# Fitting an antibody to the loop and helices of a bacterial antitoxin

Oily side chains are best shielded from water, while charged ones are costly to bury without a partner. The site on this addiction module antitoxin from Pseudomonadota mixes both kinds across a loop and neighboring helices, so an antibody has to cover one without stranding the other.

Target sequence: MAKEVFSRFDAADYLKTNEDIAAFLDAAMEEGGDDPEYIAVVLGTIARARNMSQLARDTGLSREGLSRALSGNGNPTMATLMKVAKALDLKIQVVPAVSAGAASNVPEHSTAS

Starting antibody Fv, heavy (VH) and light (VL) chains: VH: EVQLVESGGGLVQPGGSLRLSCAASGYTSYFYTMNWVRQAPGKGLEWMGWILNLPRKTIYADSVKGRFTFSLDTSKSTAYLQMNSLRAEDTAVYYCARLDELSDDDYWGQGTLVTVSS VL: DIQMTQSPSSLSASVGDRVTITCKASQNIDDDLAWYQQKPGKAPKALIYSADNLESGVPYRFSGSGSGTDFTLTISSLQPEDFATYYCQQDYDKRFTFGQGTKVEIK

Backbone model:
């Protein structure tokens, strides 16, 4: 189910700086980095913190289609996720699981308190 | 179903410290606030503040700012309330609660009693 | 800070009565108001969100109205299980301030 649809709270309101976004990504990937629905919701939250209309233009998707794809219930294609990540100035990487501790946790500076 | 269970309440002397725990299970939301609300005996509800899990942010009510600290341990699905410099007026039942869902019921714990007296 | 003031502080009523409780905000809060019911020894239960929307499972005898600064909870025909304390709560500024409560007692 689309969990974000029924909340008065939007985490995007608290992502003001690039450092906020980096910390958000680090914590989110630790919690659910292998869940494609969760990854879509994380990207959608960053998009709302920046500019959803601009993201739609940069990716060539309708605003409605983009919002649906990043809702956690949209089942976006890998191509869509790559376009979104690129437009958000993010890079999606696949790393070997056997080097897990270091490689899967590519450091951005964490601002966790 | 979402369940919240508070623990750690008890009797403490003025000036003392106490840490409350709120163990959570059954969460379905990716981003949530955990609120702390207290109720002095025979009195109304007083919201104390919240902590956001992602990004990690806190807001405190003025009445507890500086004396109380919220924290989360996401690996244990547990929120904490550290209370310092306790006063008699801090005597209350302490609840943890999820208050930001619109279409579902709020989720509240059963409460844990903190008594501050000599 | 936004302050919420309820009226009356308490009231006595009989089964079948129409009960009206008011809540006044110290500033405009749009429709960002919820109503809660609390019975002795229990955690509060949400009844109404966004001023006039019933929570799931709440009987239709409960209704909310108002916007801006003045809000009303109405119980159209009071039932035995409705004797409780009622709180309004605003979330306009994400600080979730509660009113002081209104105790509804059996006459």
């Amino acid at each position: 189910m689309a969990k974000e649809v029924f909340s008065r709270f939007d985490a995007a309101d608290y992502l003001k700086t690039n450092e906020d976004i980096a910390a958000f990504l680090d914590a989110a990937m630790e919690e659910g980095g292998d869940d494609p629905e969760y990854i879509a919701v994380v990207l959608g939250t960053i998009a709302r913190a920046r500019n959803m209309s601009q993201l739609a233009r940069d990716t060539g998707l309708s605003r409605e289609g983009l919002s649906r794809a990043l809702s956690g219930n949209g089942n976006p294609t890998m191509a869509t996720l790559m376009k979104v990540a690129k437009a958000l100035d993010l890079k999606i990487q696949v790393v070997p699981a056997v080097s897990a501790g270091a490689a899967s946790n590519v450091p951005e500076h964490s601002t966790a308190s | 179903e979402v369940q919240l269970v508070e623990s750690g309440g008890g009797l403490v002397q003025p000036g003392g410290s106490l840490r409350l725990s709120c163990a959570a299970s059954g969460y379905t939301s990716y981003f949530y606030t955990m609120n702390w609300v207290r109720q002095a005996p025979g009195k109304g509800l007083e919201w104390m503040g919240w902590i956001l899990n992602l990004p990690r942010k806190t807001i405190y009510a003025d009445s507890v700012k500086g004396r109380f600290t919220f924290s989360l341990d996401t690996s244990k699905s547990t929120a904490y309330l550290q209370m310092n410099s306790l006063r008699a007026e801090d005597t209350a039942v302490y609840y943890c609660a999820r208050l930001d869902e619109l279409s579902d019921d709020d989720y509240w714990g059963q409460g844990t009693l903190v008594t501050v007296s000599s | 800070d936004i302050q919420m003031t309820q009226s009356p502080s308490s009231l006595s009523a009989s089964v079948g009565d129409r009960v009206t409780i008011t809540c006044k905000a110290s500033q405009n809060i749009d429709d960002d108001l919820a109503w809660y019911q609390q019975k002795p020894g229990k955690a509060p239960k949400a009844l109404i969100y966004s001023a006039d929307n019933l929570e799931s499972g709440v009987p239709y005898r409960f209704s909310g109205s108002g916007s801006g600064t003045d809000f009303t909870l109405t119980i159209s025909s009071l039932q035995p299980e409705d004797f409780a304390t009622y709180y309004c709560q605003q979330d306009y500024d994400k600080r979730f301030t509660f009113g002081q409560g209104t105790k509804v007692e059996i006459k």

Residues are numbered sequentially along each chain, with antibody residues marked heavy or light. All structures and binding effects here are computed by a model, and none is measured in a laboratory.

## The target's loop and its neighbors

Step 1 combines heavy L102I, heavy S103T and light D32Y. Heavy Leu102 makes a backbone hydrogen bond with target Phe6 and rests against Phe6 and Arg8, heavy Ser103 grazes Phe6, and light Asp32 has no stable partner. Computed binding goes down from the starting design, which stays the current lead. The model cannot place the variant reliably, and no single replacement can be blamed.

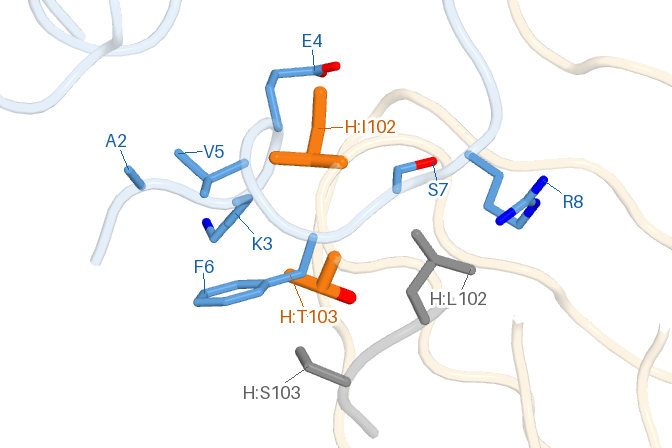
Heavy L102I and S103T overlaid on the earlier pose near target Phe6 and Arg8, with old side chains gray, new ones orange and target residues blue. Here and below, any dashes link polar atoms that lie close in one sampled model; the text goes by what most predictions agree on, which may be fewer bonds.

In step 2, heavy F31G removes a ring that lies against target Ala11, Phe24 and Val41. Predicted affinity falls, and the pose becomes uncertain. Glycine probably leaves this nonpolar patch uncovered and loosens the antibody loop.

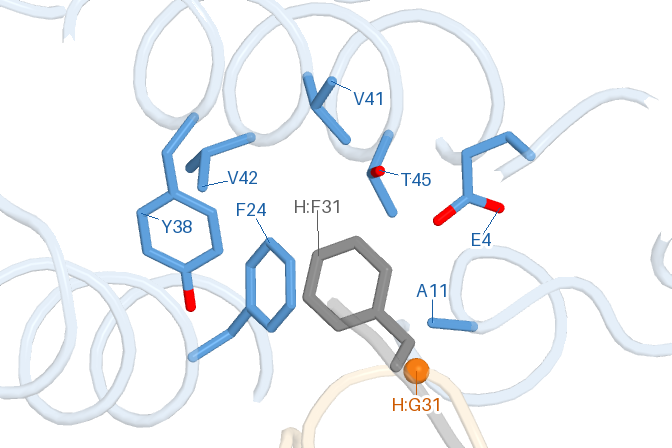
Heavy F31G overlaid on the earlier pose, with target Ala11, Phe24 and Val41.

Step 3, light D91W, replaces an aspartate that forms a salt bridge with target Arg8. The variant comes out ahead in the prediction and becomes the current lead. Tryptophan lies against Arg8, which gains a salt bridge to heavy Asp106 and a hydrogen bond from light Tyr36. The arginine thus appears to get an aromatic surface without going short of polar partners. Heavy Phe31 also reaches target Tyr38, while heavy Thr74 stops resting on Glu31.

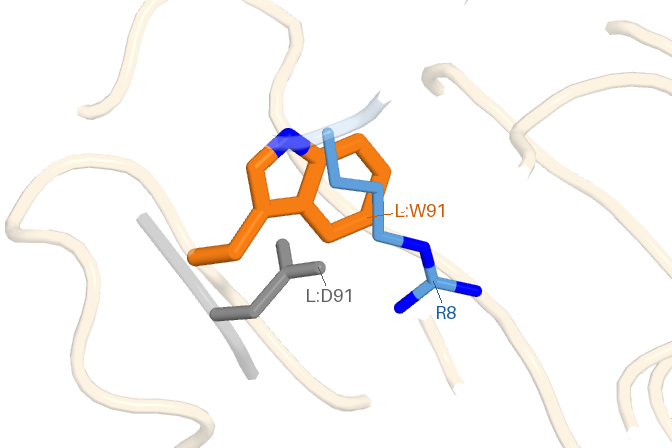
Light D91W beside target Arg8.

## The helical face and its edges

Step 4 makes heavy Y30R, F31M and P55M. Heavy Tyr30 hydrogen-bonds to target Glu37 and covers Tyr38 and Val41. Heavy Phe31 touches target Ala11, Phe24, Tyr38, Val41 and Val42, and heavy Pro55 meets Leu15 and Phe24. Predicted binding is reduced. The arginine holds only Tyr38, the methionine at 31 touches Phe24, Val41 and Thr45, and the one at 55 keeps proline's partners. Exchanging rings for flexible chains may loosen the fit.

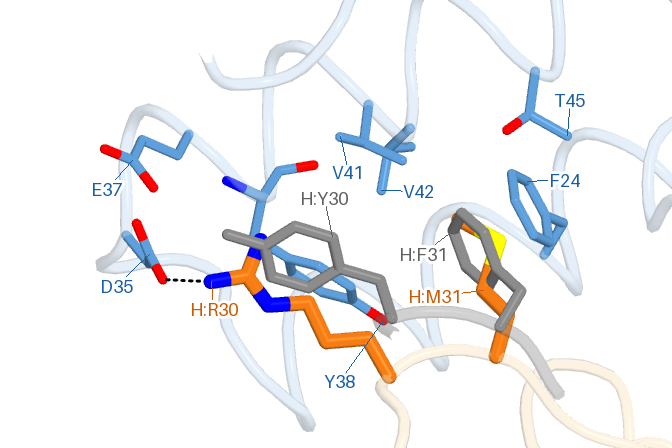
Heavy F31M and Y30R among target Phe24, Glu37, Tyr38 and Val41.

Step 5 tries heavy Y30W, heavy L102P and light F96Y. The old residues touch, respectively, target Glu37, Tyr38 and Val41; Phe6 through Arg8; and Arg8. The set is predicted to be harmful. Tryptophan keeps only Tyr38, and the other two scarcely reach the target. Proline has no backbone NH to donate, which may explain the lost hydrogen bond to Phe6, though the blame could be shared.

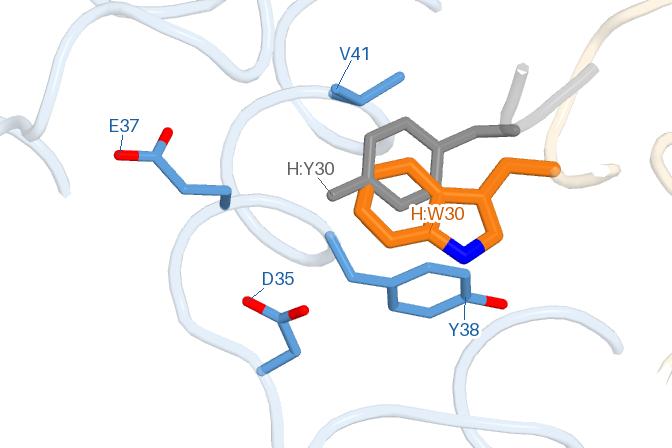
Heavy Y30W near target Glu37, Tyr38 and Val41.

Heavy L52E, R56N and L102S make up step 6. Heavy Leu52 sits against target Phe9 and Tyr14, heavy Arg56 has no lasting contact, and heavy Leu102 lines Phe6 through Arg8. Computed binding goes down sharply, with no dependable pose. Making two nonpolar contacts polar is a plausible cause, especially with a charge placed beside the target's rings.

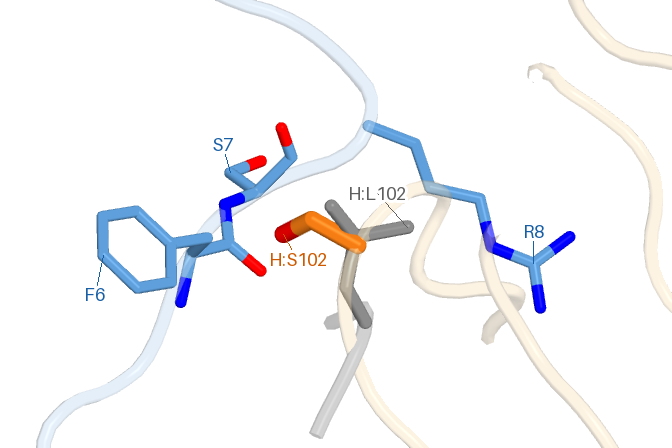
Heavy L102S overlaid on the earlier pose, with target Phe6, Ser7 and Arg8.

Step 7 is heavy L54Y, at a leucine nestled against target Phe24 and Ala28. The variant comes out far behind in the prediction and cannot be placed with confidence. A long, rigid ring may be hard to fit so close to the helix.

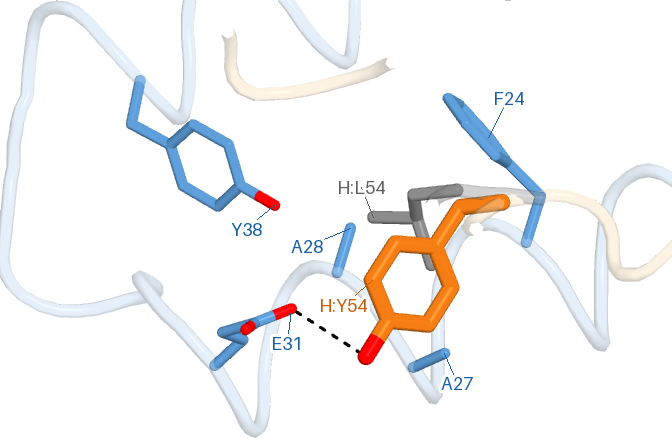
Heavy L54Y beside target Phe24, Ala27 and Ala28.

In step 8, heavy F31L puts leucine where the ring touches target Ala11, Phe24, Tyr38, Val41 and Val42. Predicted affinity falls steeply, again without a reliable pose. Oiliness alone seems insufficient here, and leucine's short, branched shape may be a poor match.

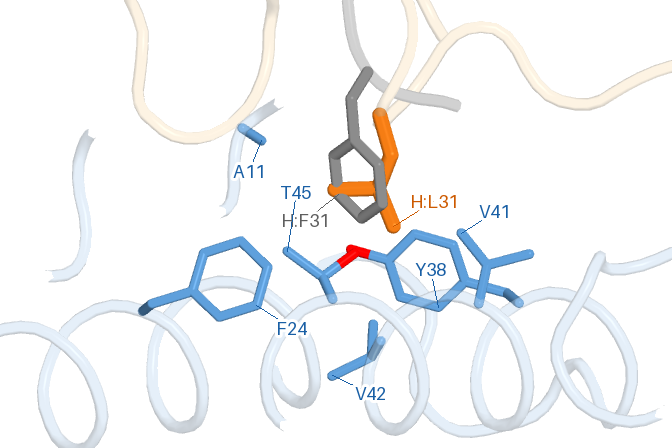
Heavy F31L among target Phe24, Tyr38, Val41 and Val42.

## Heavy CDR3 along the target's loop

Step 9 tests heavy S103T alone, at a serine that now has a backbone hydrogen bond with target Lys3. Predicted binding is essentially unchanged, so the current lead stays. Threonine makes no consistent contact, suggesting that the Lys3 bond matters little.

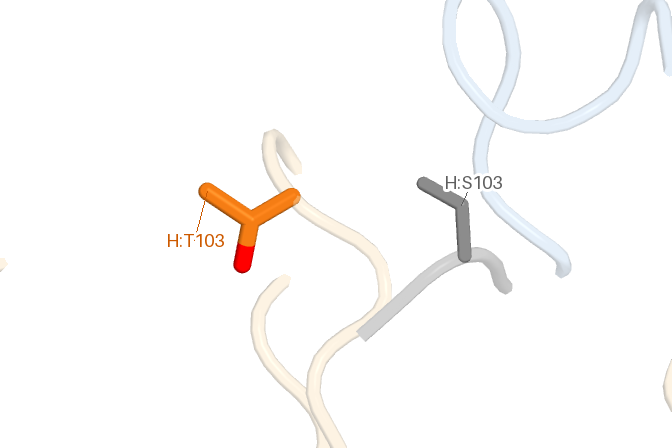
Heavy S103T, with the old binder laid onto the new pose and no target residue near enough to draw.

Step 10, heavy D100E, lengthens a residue that touches target Phe9 and has backbone hydrogen bonds with Ser7 and Arg8. Computed binding goes down. Glutamate keeps only the Arg8 bond, heavy Leu102 loses its bond to Phe6, and heavy Phe31 leaves Tyr38. The charge is the same, so the extra length probably disturbs how the loops lie together.

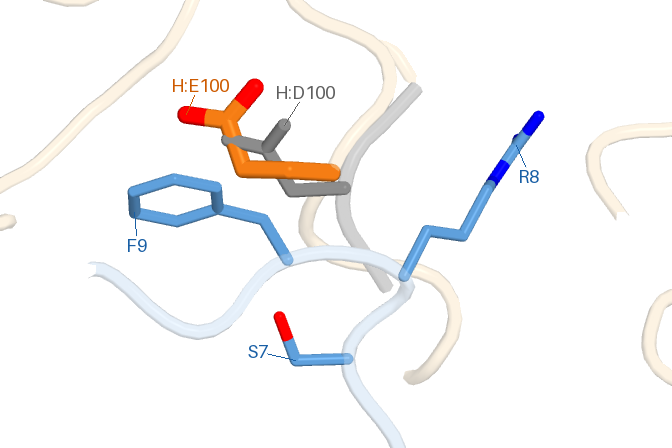
Heavy D100E beside target Ser7, Arg8 and Phe9.

Heavy L102V, in step 11, shortens the leucine lying along target Phe6, Ser7 and Arg8. It is predicted to be harmless, with no gain to carry forward. Valine gives up Ser7 but keeps the other contacts and the backbone bond to Phe6, which apparently suffice.

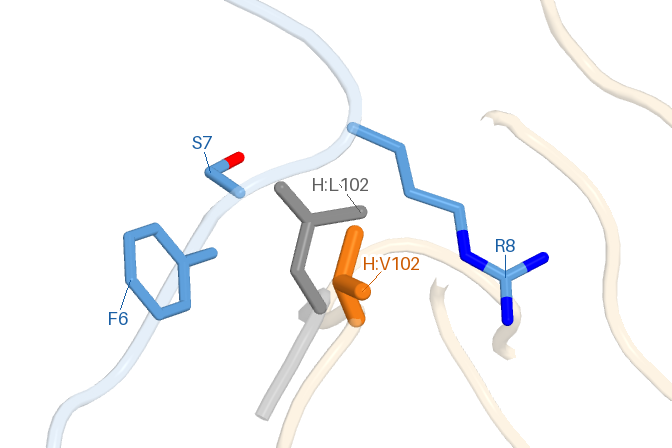
Heavy L102V beside target Phe6, Ser7 and Arg8.

Step 12 brings heavy D100N, D104L and D106N. Heavy Asp100 runs along target Ser7 through Phe9, heavy Asp104 brushes Val5, and heavy Asp106 pairs with Arg8. Predicted binding is greatly reduced, and no trustworthy pose emerges. Losing the charge partner of Arg8 is a likely contributor, but is not tested alone.

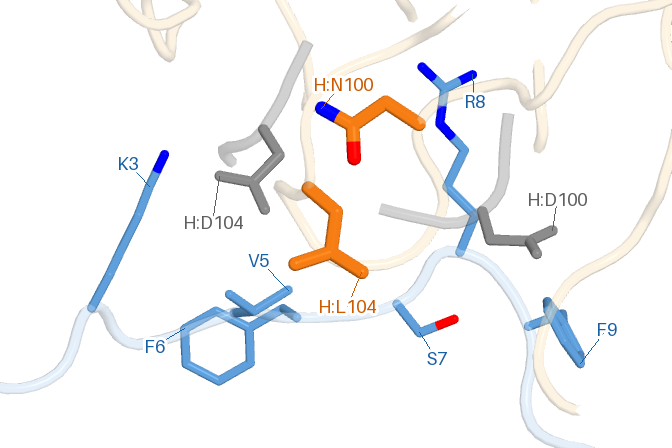
Heavy D100N and D104L overlaid on the earlier pose, along target Val5 through Phe9.

Step 13 isolates heavy L102I, again at the leucine beside target Phe6 through Arg8. The variant comes out level in the prediction and is not kept. Isoleucine makes the same contacts as valine. With both heavy replacements from step 1 tolerated singly, suspicion there shifts to light D32Y or the combination, although the lead has since changed.

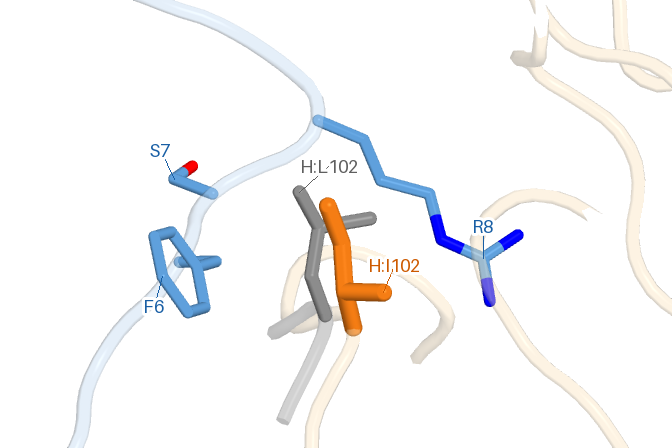
Heavy L102I beside target Phe6, Ser7 and Arg8.

## Where loop and helices meet

Step 14 combines heavy Y30L, L54F and P55Y. The old residues touch, in order, target Glu37, Tyr38 and Val41; Phe24 and Ala28; and Leu15 and Phe24. Predicted affinity falls. Leucine loses Glu37, phenylalanine trades Ala28 for Phe9 and Ala11, and tyrosine adds Ala23. The pose shifts, and heavy CDR3 loses backbone bonds to target Phe6 and Arg8, perhaps because the larger rings displace the antibody.

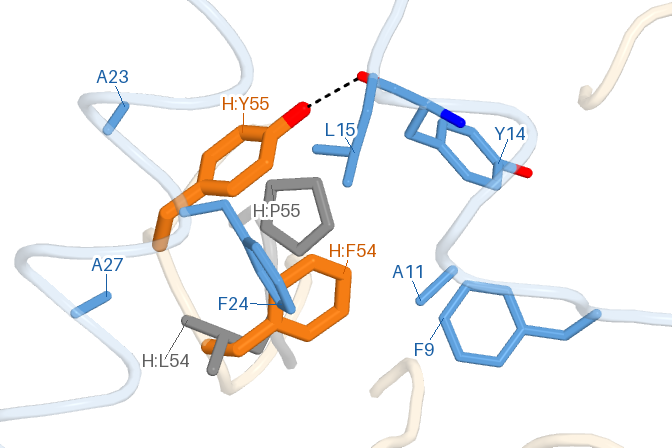
Heavy L54F and P55Y among target Phe9, Ala11, Leu15 and Phe24.

Step 15, heavy F31W, enlarges the ring set among target Ala11, Phe24, Tyr38, Val41 and Val42. The replacement is predicted to be very harmful. Tryptophan loses those contacts and only skims Phe9, so it is probably too bulky for the space.

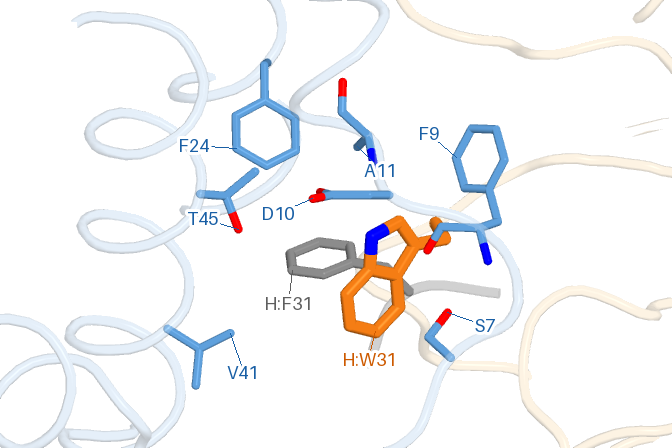
Heavy F31W with target Phe9, Ala11, Phe24 and Val41.

Step 16 is heavy D104N, at the aspartate that brushes target Val5. Computed binding goes up, making this the current lead. Asparagine rests on target Phe6 and forms a backbone hydrogen bond with Arg8. Unlike aspartate, its neutral amide can donate such bonds, which may be the advantage. The pose shifts: heavy Leu99 and Asp100 lose their backbone bonds to the target loop, heavy Leu99 and Glu101 settle on Phe9, and Glu101 comes near the like-charged target Asp10.

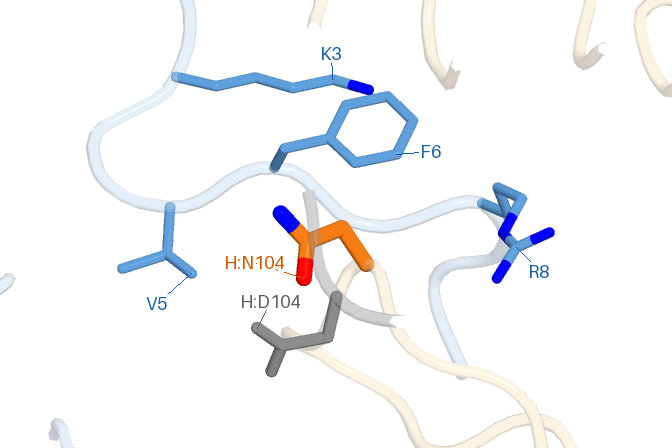
Heavy D104N beside target Val5, Phe6 and Arg8.

Step 17 makes heavy F31Q, W50F and D106E. Heavy Phe31 here touches target Ala11, Phe24 and Val41, heavy Trp50 lies against Tyr14, and heavy Asp106 pairs with Arg8. Predicted binding is greatly improved, and all three are kept. Glutamine touches Phe24 and hydrogen-bonds to Tyr38 and Thr45, phenylalanine only grazes Tyr14, and glutamate preserves the salt bridge. Heavy Tyr30 leaves target Val41 for Glu31, Gly32 and Asp35. A slim amide may suit this pocket by satisfying its hydroxyl groups, but the credit belongs to the set.

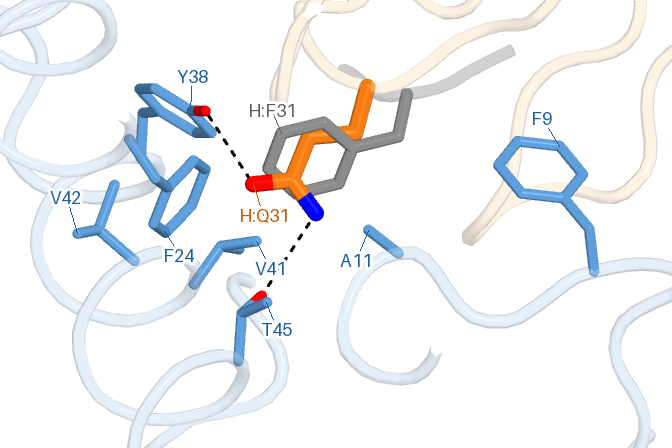
Heavy F31Q among target Phe24, Tyr38, Val41 and Thr45.

## What this target wants

The best design carries light D91W and heavy D104N, F31Q, W50F and D106E. It comes out far ahead of the start in the prediction, with a confidently modelled interface.

Final sequences: VH: EVQLVESGGGLVQPGGSLRLSCAASGYTSYQYTMNWVRQAPGKGLEWMGFILNLPRKTIYADSVKGRFTFSLDTSKSTAYLQMNSLRAEDTAVYYCARLDELSNDEYWGQGTLVTVSS VL: DIQMTQSPSSLSASVGDRVTITCKASQNIDDDLAWYQQKPGKAPKALIYSADNLESGVPYRFSGSGSGTDFTLTISSLQPEDFATYYCQQWYDKRFTFGQGTKVEIK

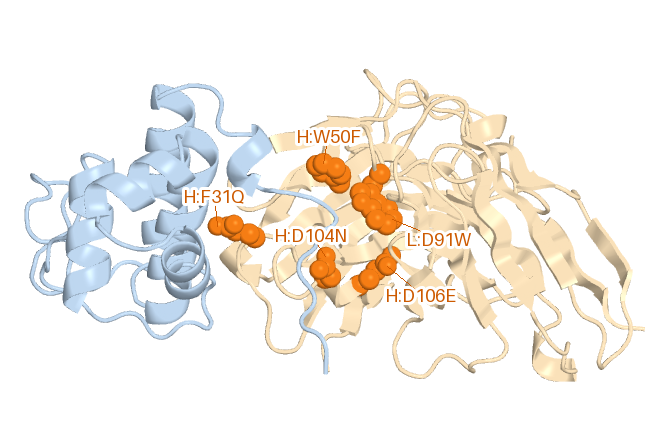
The whole final complex, with the target pale blue, the binder pale orange and side chains that differ from the start as orange spheres.

At the target's loop, the predictions favor surrounding Arg8 with an aromatic ring at light 91, an acid at heavy 106 and a neutral amide at heavy 104 that bonds to its backbone. Heavy Leu52, Leu99 and Glu101 cover target Phe9, and Glu101 also pairs with Arg48. Heavy 102, which ends up against target Val41, accepts leucine, valine or isoleucine in the earlier pose.

On the helices, they favor compact nonpolar residues, heavy Leu54 and Pro55, against target Phe24, and heavy Tyr30 beside Asp35 and Tyr38. Heavy 31 is selective: phenylalanine serves, and glutamine, bonding to target Tyr38 and Thr45, features in the best combination.

The predictions argue against glycine, leucine or tryptophan at heavy 31, tyrosine at heavy 54 and glutamate at heavy 100. Less certainly, since the evidence comes from combined replacements, they also discourage a charge at heavy 52, proline or serine at heavy 102, and leaving target Arg8 without an acidic partner.